# Side-chain changes in a minibinder against VacJ

The target is VacJ from the bacterium Phaeodactylibacter, possibly a single domain of the protein.

Target sequence: MAKRKTLNRALLIVTPKQPFYDWVDEVFAGREVDVMDECWTGLIDQDWEIKEVERFLKANYAMIFEDLLEGMCSFPEFWPEHRSWILFNQWFDWHYSSMVWDFLPDKRIRREAY

Starting minibinder (75 residues): MFLFFLLFLKMDRKEKIRALFLFAEQLHKDGAHLKDIKRVVNQFLFLLDPDGGENHERFIKSFIRYLERRDRRNQ

Predicted complex (target, then binder):
Amino acid sequence: MAKRKTLNRALLIVTPKQPFYDWVDEVFAGREVDVMDECWTGLIDQDWEIKEVERFLKANYAMIFEDLLEGMCSFPEFWPEHRSWILFNQWFDWHYSSMVWDFLPDKRIRREAY
Amino acid sequence: MFLFFLLFLKMDRKEKIRALFLFAEQLHKDGAHLKDIKRVVNQFLFLLDPDGGENHERFIKSFIRYLERRDRRNQ
């Protein structure tokens, strides 16, 4: 009897690069704070290939950038001012996985308001 | 403390947050518990950004863990 199931989604993962960590150092004025190596993650269409994922990112990178910045510092005065697609790719890597396993298939997944 | 308060009011928000780091570090050096420092820092951040609500938790957590590690290194 299977104790896990797949979802009809893929997982998009956005991972910070050195410029993001350099920015954290600037925010904390050189203090060696712990930066949790947390990624931005999002459920996307299971059938998307690289072109669809890039299109999605080009349409949504500004929101994703802000999510990552806010995760470390919720004061926009510290954020980079010109958050372009080019800057996004300098600060972050991204990849996706077409297989997402649900190990609690009998427990309802709820969508919570943000 | 009165003079610090007057200077603090004249700072922009970025400067106030950096002054808060120094204040929290001094409280820690003076023996305040990290839980109490966390509470005070959270209250200050709420005063600086009432609309931010609970969005400061990760920011505060990162700074408090820094204080904990700094204390261990200095011993």

The site combines the target's nonpolar Phe28, Met72, Cys73, Phe75 and Phe78 with charged residues, including Arg31, Glu32, Asp34, Glu38 and Glu77. The binder meets it mainly through helices 2 and 4. All structures and binding effects described here are computed, not measured in a laboratory. Mutations are always in the binder, and each variant is compared with the working design, the best so far.

## 1. R58E and Y66F

Together, R58E and Y66F are predicted to weaken binding sharply, and no reliable pose emerges. In helix 4, Arg58 forms a salt bridge with target Glu38, while Tyr66 packs against target Arg31, Glu32 and Val33. Glutamate may repel Glu38, and phenylalanine lacks the hydroxyl, but their effects cannot be separated.

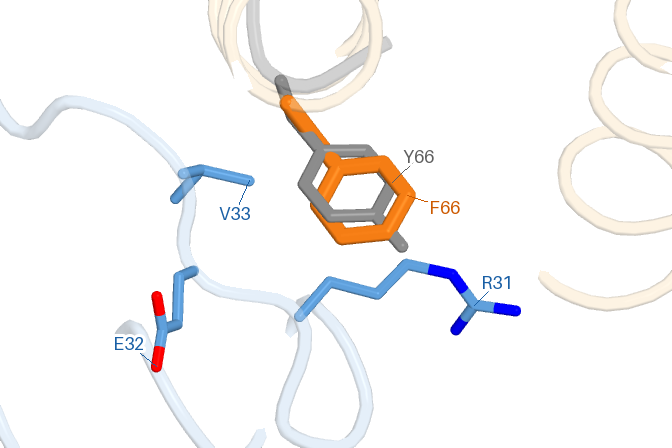
Y66F overlaid on the earlier pose near Arg31, Glu32 and Val33, with the old side chain gray, the new one orange and target residues blue. Dashes in these pictures mark polar contacts in a single prediction; some don't hold up in repeat predictions, and the text doesn't count them.

## 2. F63Y

With F63Y, predicted affinity falls steeply. Phe63 in helix 4 lies against target Phe28 and Arg31, whereas the variant cannot be placed confidently. The added hydroxyl may be too bulky or polar for this spot.

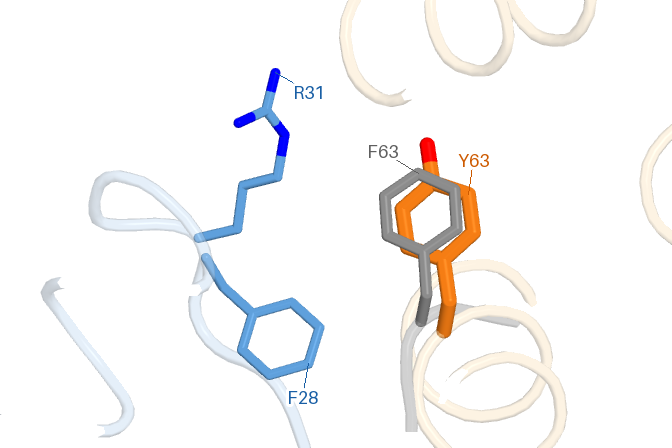
F63Y overlaid on the earlier pose, beside target Phe28 and Arg31.

## 3. D49I and F59M

Combining D49I and F59M is expected to hurt binding badly, leaving the pose uncertain. The loop residue Asp49 touches target Phe75, and Phe59 in helix 4 rests on target Phe28 and Cys73. Losing either the loop's charge or the aromatic ring could be responsible.

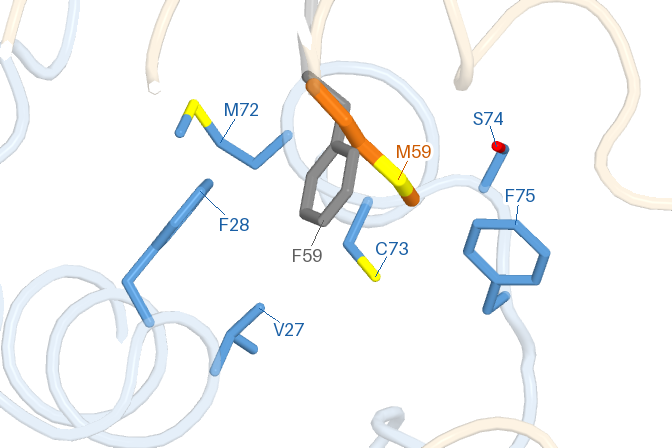
F59M overlaid on the earlier pose, near target Phe28, Cys73 and Phe75.

## 4. N55R

N55R is predicted to strengthen binding. Asn55 in helix 4 hydrogen-bonds to target Glu70; arginine instead packs against Glu70 and Ser74, and the binder's His56 gains packing on Ser74. Longer reach and a positive charge plausibly suit this acidic edge, although no salt bridge appears. N55R enters the working design.

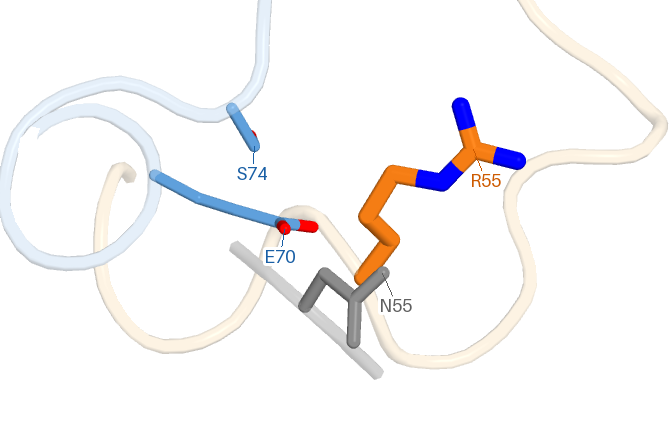
N55R with target Glu70 and Ser74.

## 5. I17M and E25V

Predicted affinity drops greatly with I17M and E25V, and no dependable pose remains. In helix 2, Ile17 packs against target Phe75 and Phe78, and Glu25 forms a salt bridge with target Arg31. Valine cannot make that bridge, though the more flexible methionine may also contribute.

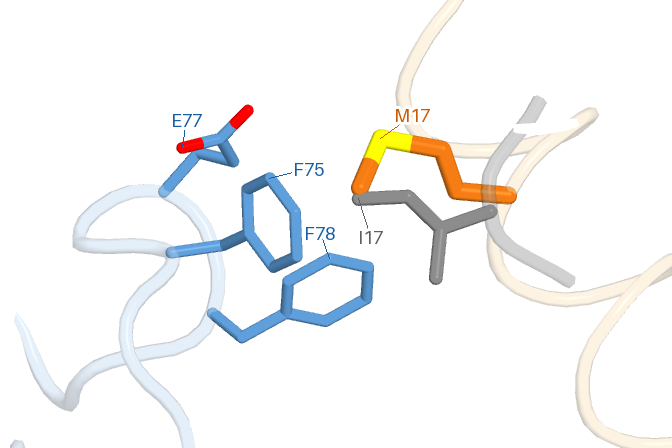
I17M with target Phe75, Glu77 and Phe78.

## 6. R13E and E25D

R13E with E25D is predicted to impair binding severely, with no settled pose. Arg13 in helix 2 touches target Phe75 and pairs with target Glu77, so glutamate would bring like charges together. Aspartate at 25 keeps its charge but may fall short of target Arg31. Neither effect is isolated.

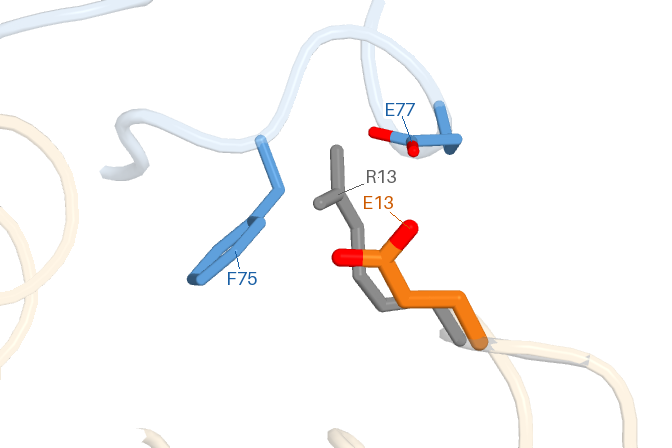
R13E with target Phe75 and Glu77.

## 7. F59I

F59I is expected to hurt binding greatly. In the working design, Phe59 lies against target Phe28, Cys73 and Phe75; the variant has no reliable placement. Isoleucine is also hydrophobic, so its shorter, branched shape is the likelier problem.

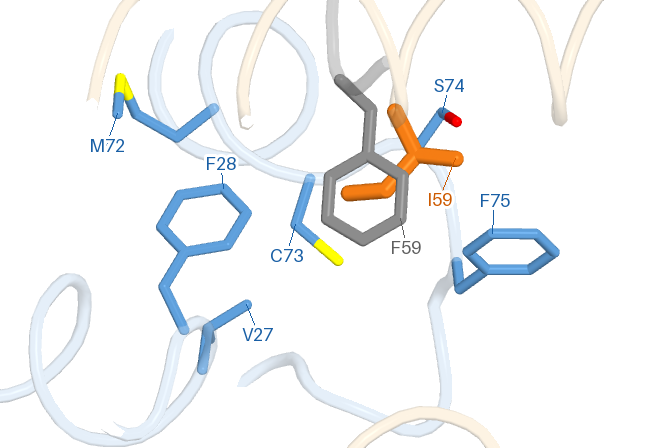
F59I near target Phe28, Cys73 and Phe75.

## 8. R58S

R58S brings a large fall in predicted affinity and an uncertain pose. At this stage Arg58 packs against target Gly71 without a steady salt bridge. Serine probably lacks the reach, and it removes a positive charge from an acidic neighborhood.

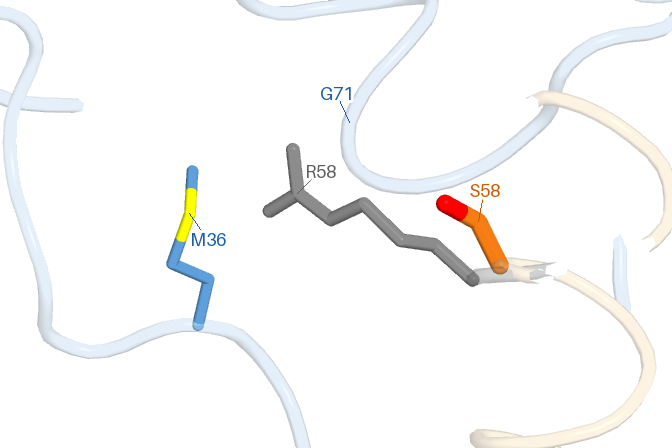
R58S overlaid on the earlier pose, beside target Met36 and Gly71.

## 9. L48I and R69K

L48I and R69K together are predicted to improve binding. Leu48 in helix 3 has no consistent target contact, whereas isoleucine reaches target Phe75. In helix 4, lysine keeps Arg69's salt bridge to target Asp34 but loses its packing there and its hydrogen bond to the target's Glu32 backbone. The new nonpolar contact may help, but neither mutation can be credited alone. Both are carried forward.

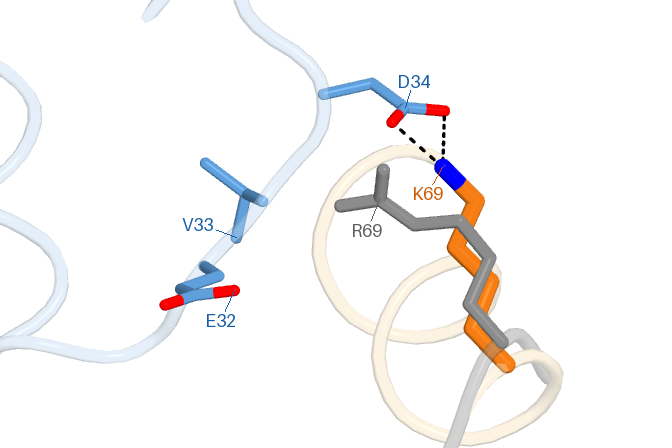
R69K with target Glu32, Val33 and Asp34.

## 10. S62E and F63M

The pair S62E and F63M is predicted to weaken binding greatly, and the pose becomes unreliable. Ser62 in helix 4 only grazes target Phe28 and Val33, while Phe63 rests on target Arg31. A charge beside nonpolar residues could be costly, as could the missing ring.

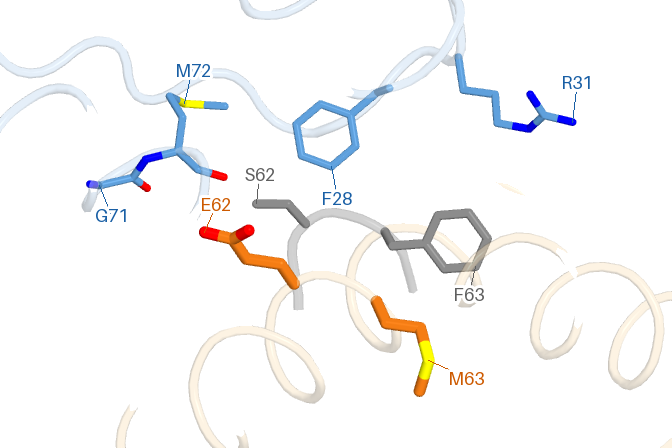
S62E and F63M with target Phe28, Arg31, Gly71 and Met72.

## 11. Y66L

Predicted affinity falls sharply with Y66L. Tyr66 spans target Arg31, Glu32 and Val33, and with leucine the binder finds no convincing position. A broad ring with a polar tip probably covers this partly charged loop better.

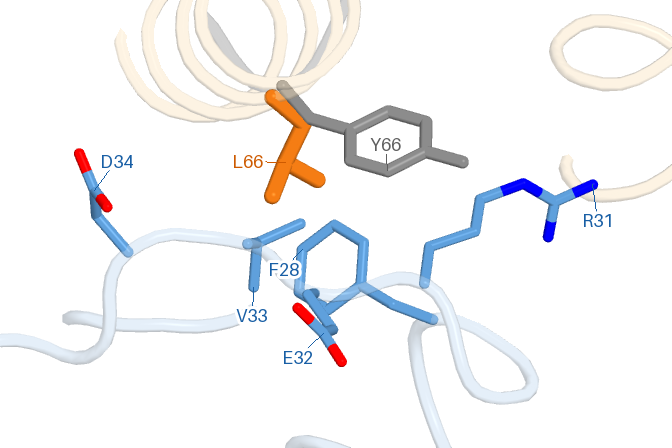
Y66L overlaid on the earlier pose, near target Arg31, Glu32 and Val33.

## 12. E25R

E25R is expected to hurt binding severely, leaving no trustworthy pose. The mutation replaces the acidic partner of target Arg31 with another positive charge. A lost salt bridge and added repulsion are the likely causes.

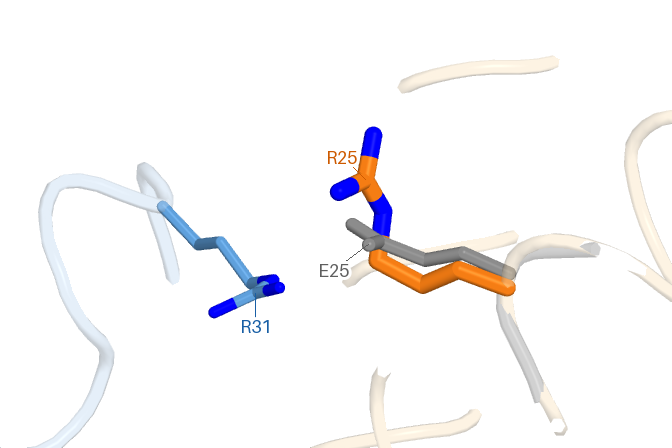
E25R overlaid on the earlier pose, beside target Arg31.

## 13. H56Q

H56Q is predicted to impair binding greatly. His56 in helix 4 hydrogen-bonds to target Ser74 and packs against Ser74 and Phe75; glutamine makes only marginal contact with either. The binder's Arg55 picks up contact with Ser74, apparently without compensating. The histidine ring seems to supply both a flat surface and a well-placed polar group.

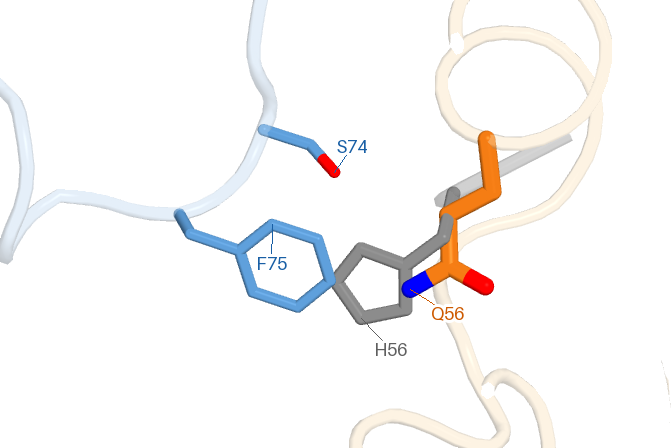
H56Q with target Ser74 and Phe75.

## 14. K14V

K14V leaves predicted affinity about the same. Valine in helix 2 keeps the lysine's packing against target Glu77 and Phe78, and the binder's Phe59 gains contact with target Val27. The charge at 14 appears dispensable, but the working design retains lysine.

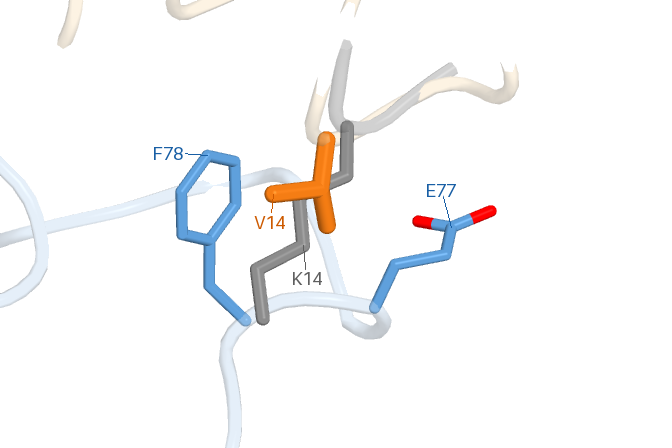
K14V with target Glu77 and Phe78.

## 15. R18L

R18L is expected to make little difference to binding. Arg18 in helix 2 hydrogen-bonds to the target backbone at Glu26 and Val27; leucine loses these bonds but still touches target Phe78. The bonds may add little in competition with water. Arg18 stays.

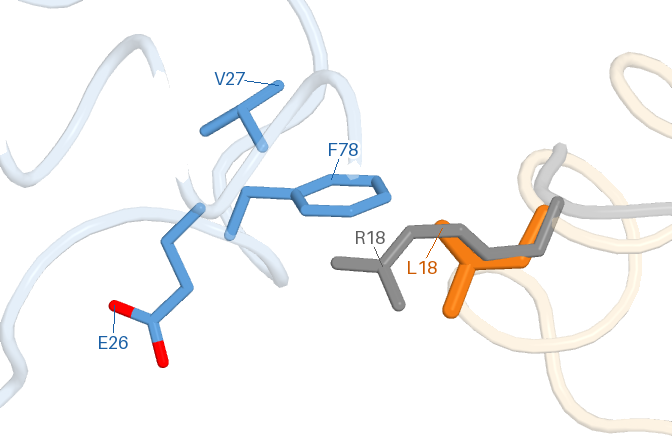
R18L with target Glu26, Val27 and Phe78.

## 16. S62I

Predicted affinity rises with S62I. Where serine hardly reaches the target, isoleucine packs against its Phe28, Val33 and Met72, probably filling a hydrophobic gap. The binder's Arg58 also gains packing on target Met36, a salt bridge to Glu38 and a hydrogen bond to the Gly71 backbone, while binder Phe63 loses contact with target Arg31. S62I joins the working design.

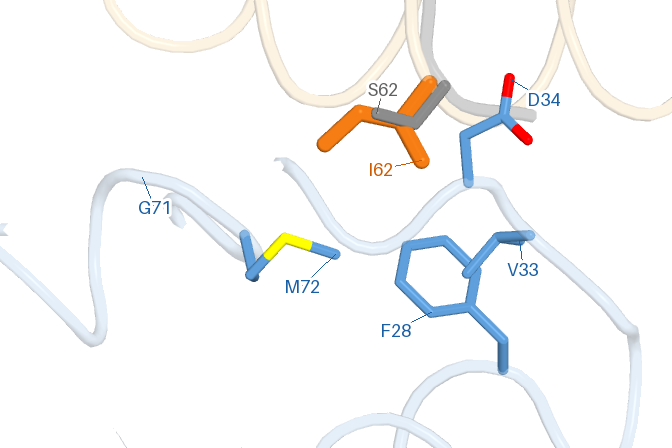
S62I with target Phe28, Val33 and Met72.

## 17. F59Y and Y66V

F59Y with Y66V is predicted to weaken binding greatly. Tyr59 keeps the phenylalanine's contacts, but Val66 loses target Glu32 while retaining Arg31 and Val33. The binder's Phe21 loses contact with target Phe28, and its Arg70 comes near the like-charged target Arg31. Losing the ring at 66 echoes Y66L, although the new hydroxyl at 59 may share responsibility.

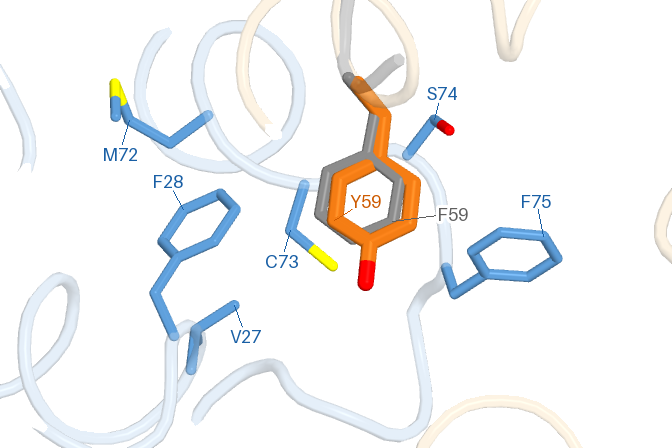
F59Y near target Phe28, Cys73 and Phe75.

## 18. F59M

F59M alone leaves predicted binding essentially unchanged and is not adopted. Methionine keeps target Cys73 and Phe75 but loses Phe28. Among other shifts, binder Arg58 trades target Glu38 for Asp37, and binder Asp49 and Lys61 gain contact with target Phe75 and Met36, respectively. An unbranched chain may adapt where isoleucine cannot. This casts suspicion on D49I in variant 3, though the working design has since changed.

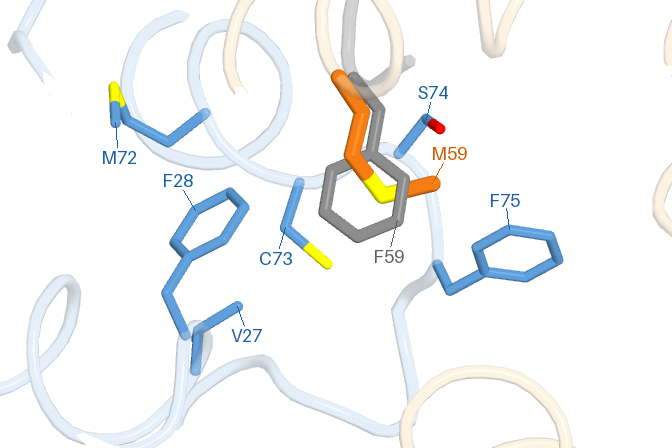
F59M near target Phe28, Cys73 and Phe75.

## 19. I17V

Predicted affinity holds roughly steady with I17V. Valine preserves the contacts with target Phe75 and Phe78, suggesting that a smaller branched side chain suffices. The working design keeps isoleucine.

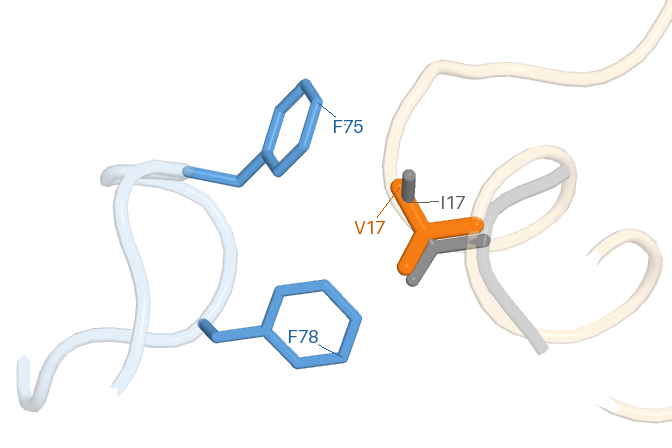
I17V with target Phe75 and Phe78.

## Final design and what the target favors

The best design carries L48I, N55R, S62I and R69K. It has a confidently modelled interface and is predicted to bind far more strongly than the starting design. Ile48 and Arg55 have no steady target contacts in the final model, so those contacts do not explain any lasting contribution.

Final sequence: MFLFFLLFLKMDRKEKIRALFLFAEQLHKDGAHLKDIKRVVNQFLFLIDPDGGERHERFIKIFIRYLEKRDRRNQ

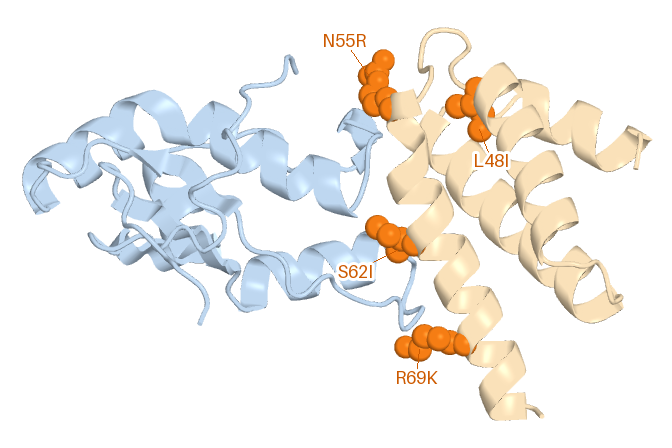
The final complex, with the target pale blue, the binder pale orange and side chains that differ from the start shown as orange spheres.

The predictions favor a hydrophobic center. On the binder, this means isoleucine at 62 against the target's Phe28, Val33 and Met72, phenylalanine or methionine at 59, and isoleucine or valine at 17 against the target's Phe75 and Phe78. Binder Phe21 and Leu45 add packing but are never varied. The binder's His56, Phe63 and Tyr66 are best kept, even though Phe63 has no steady final contact.

Around this center, the predictions favor complementary charges: binder Glu25 for target Arg31, and binder Arg58 near target Glu38. Arginine is also preferred to asparagine at 55. Binder Arg13 and Lys69 pair with target Glu77 and Asp34, though neither position is tested alone. Binder positions 14 and 18 tolerate valine and leucine, respectively.

The changes to avoid, by these predictions, are a positive charge at 25, glutamine at 56, serine at 58, isoleucine at 59, tyrosine at 63 and leucine at 66.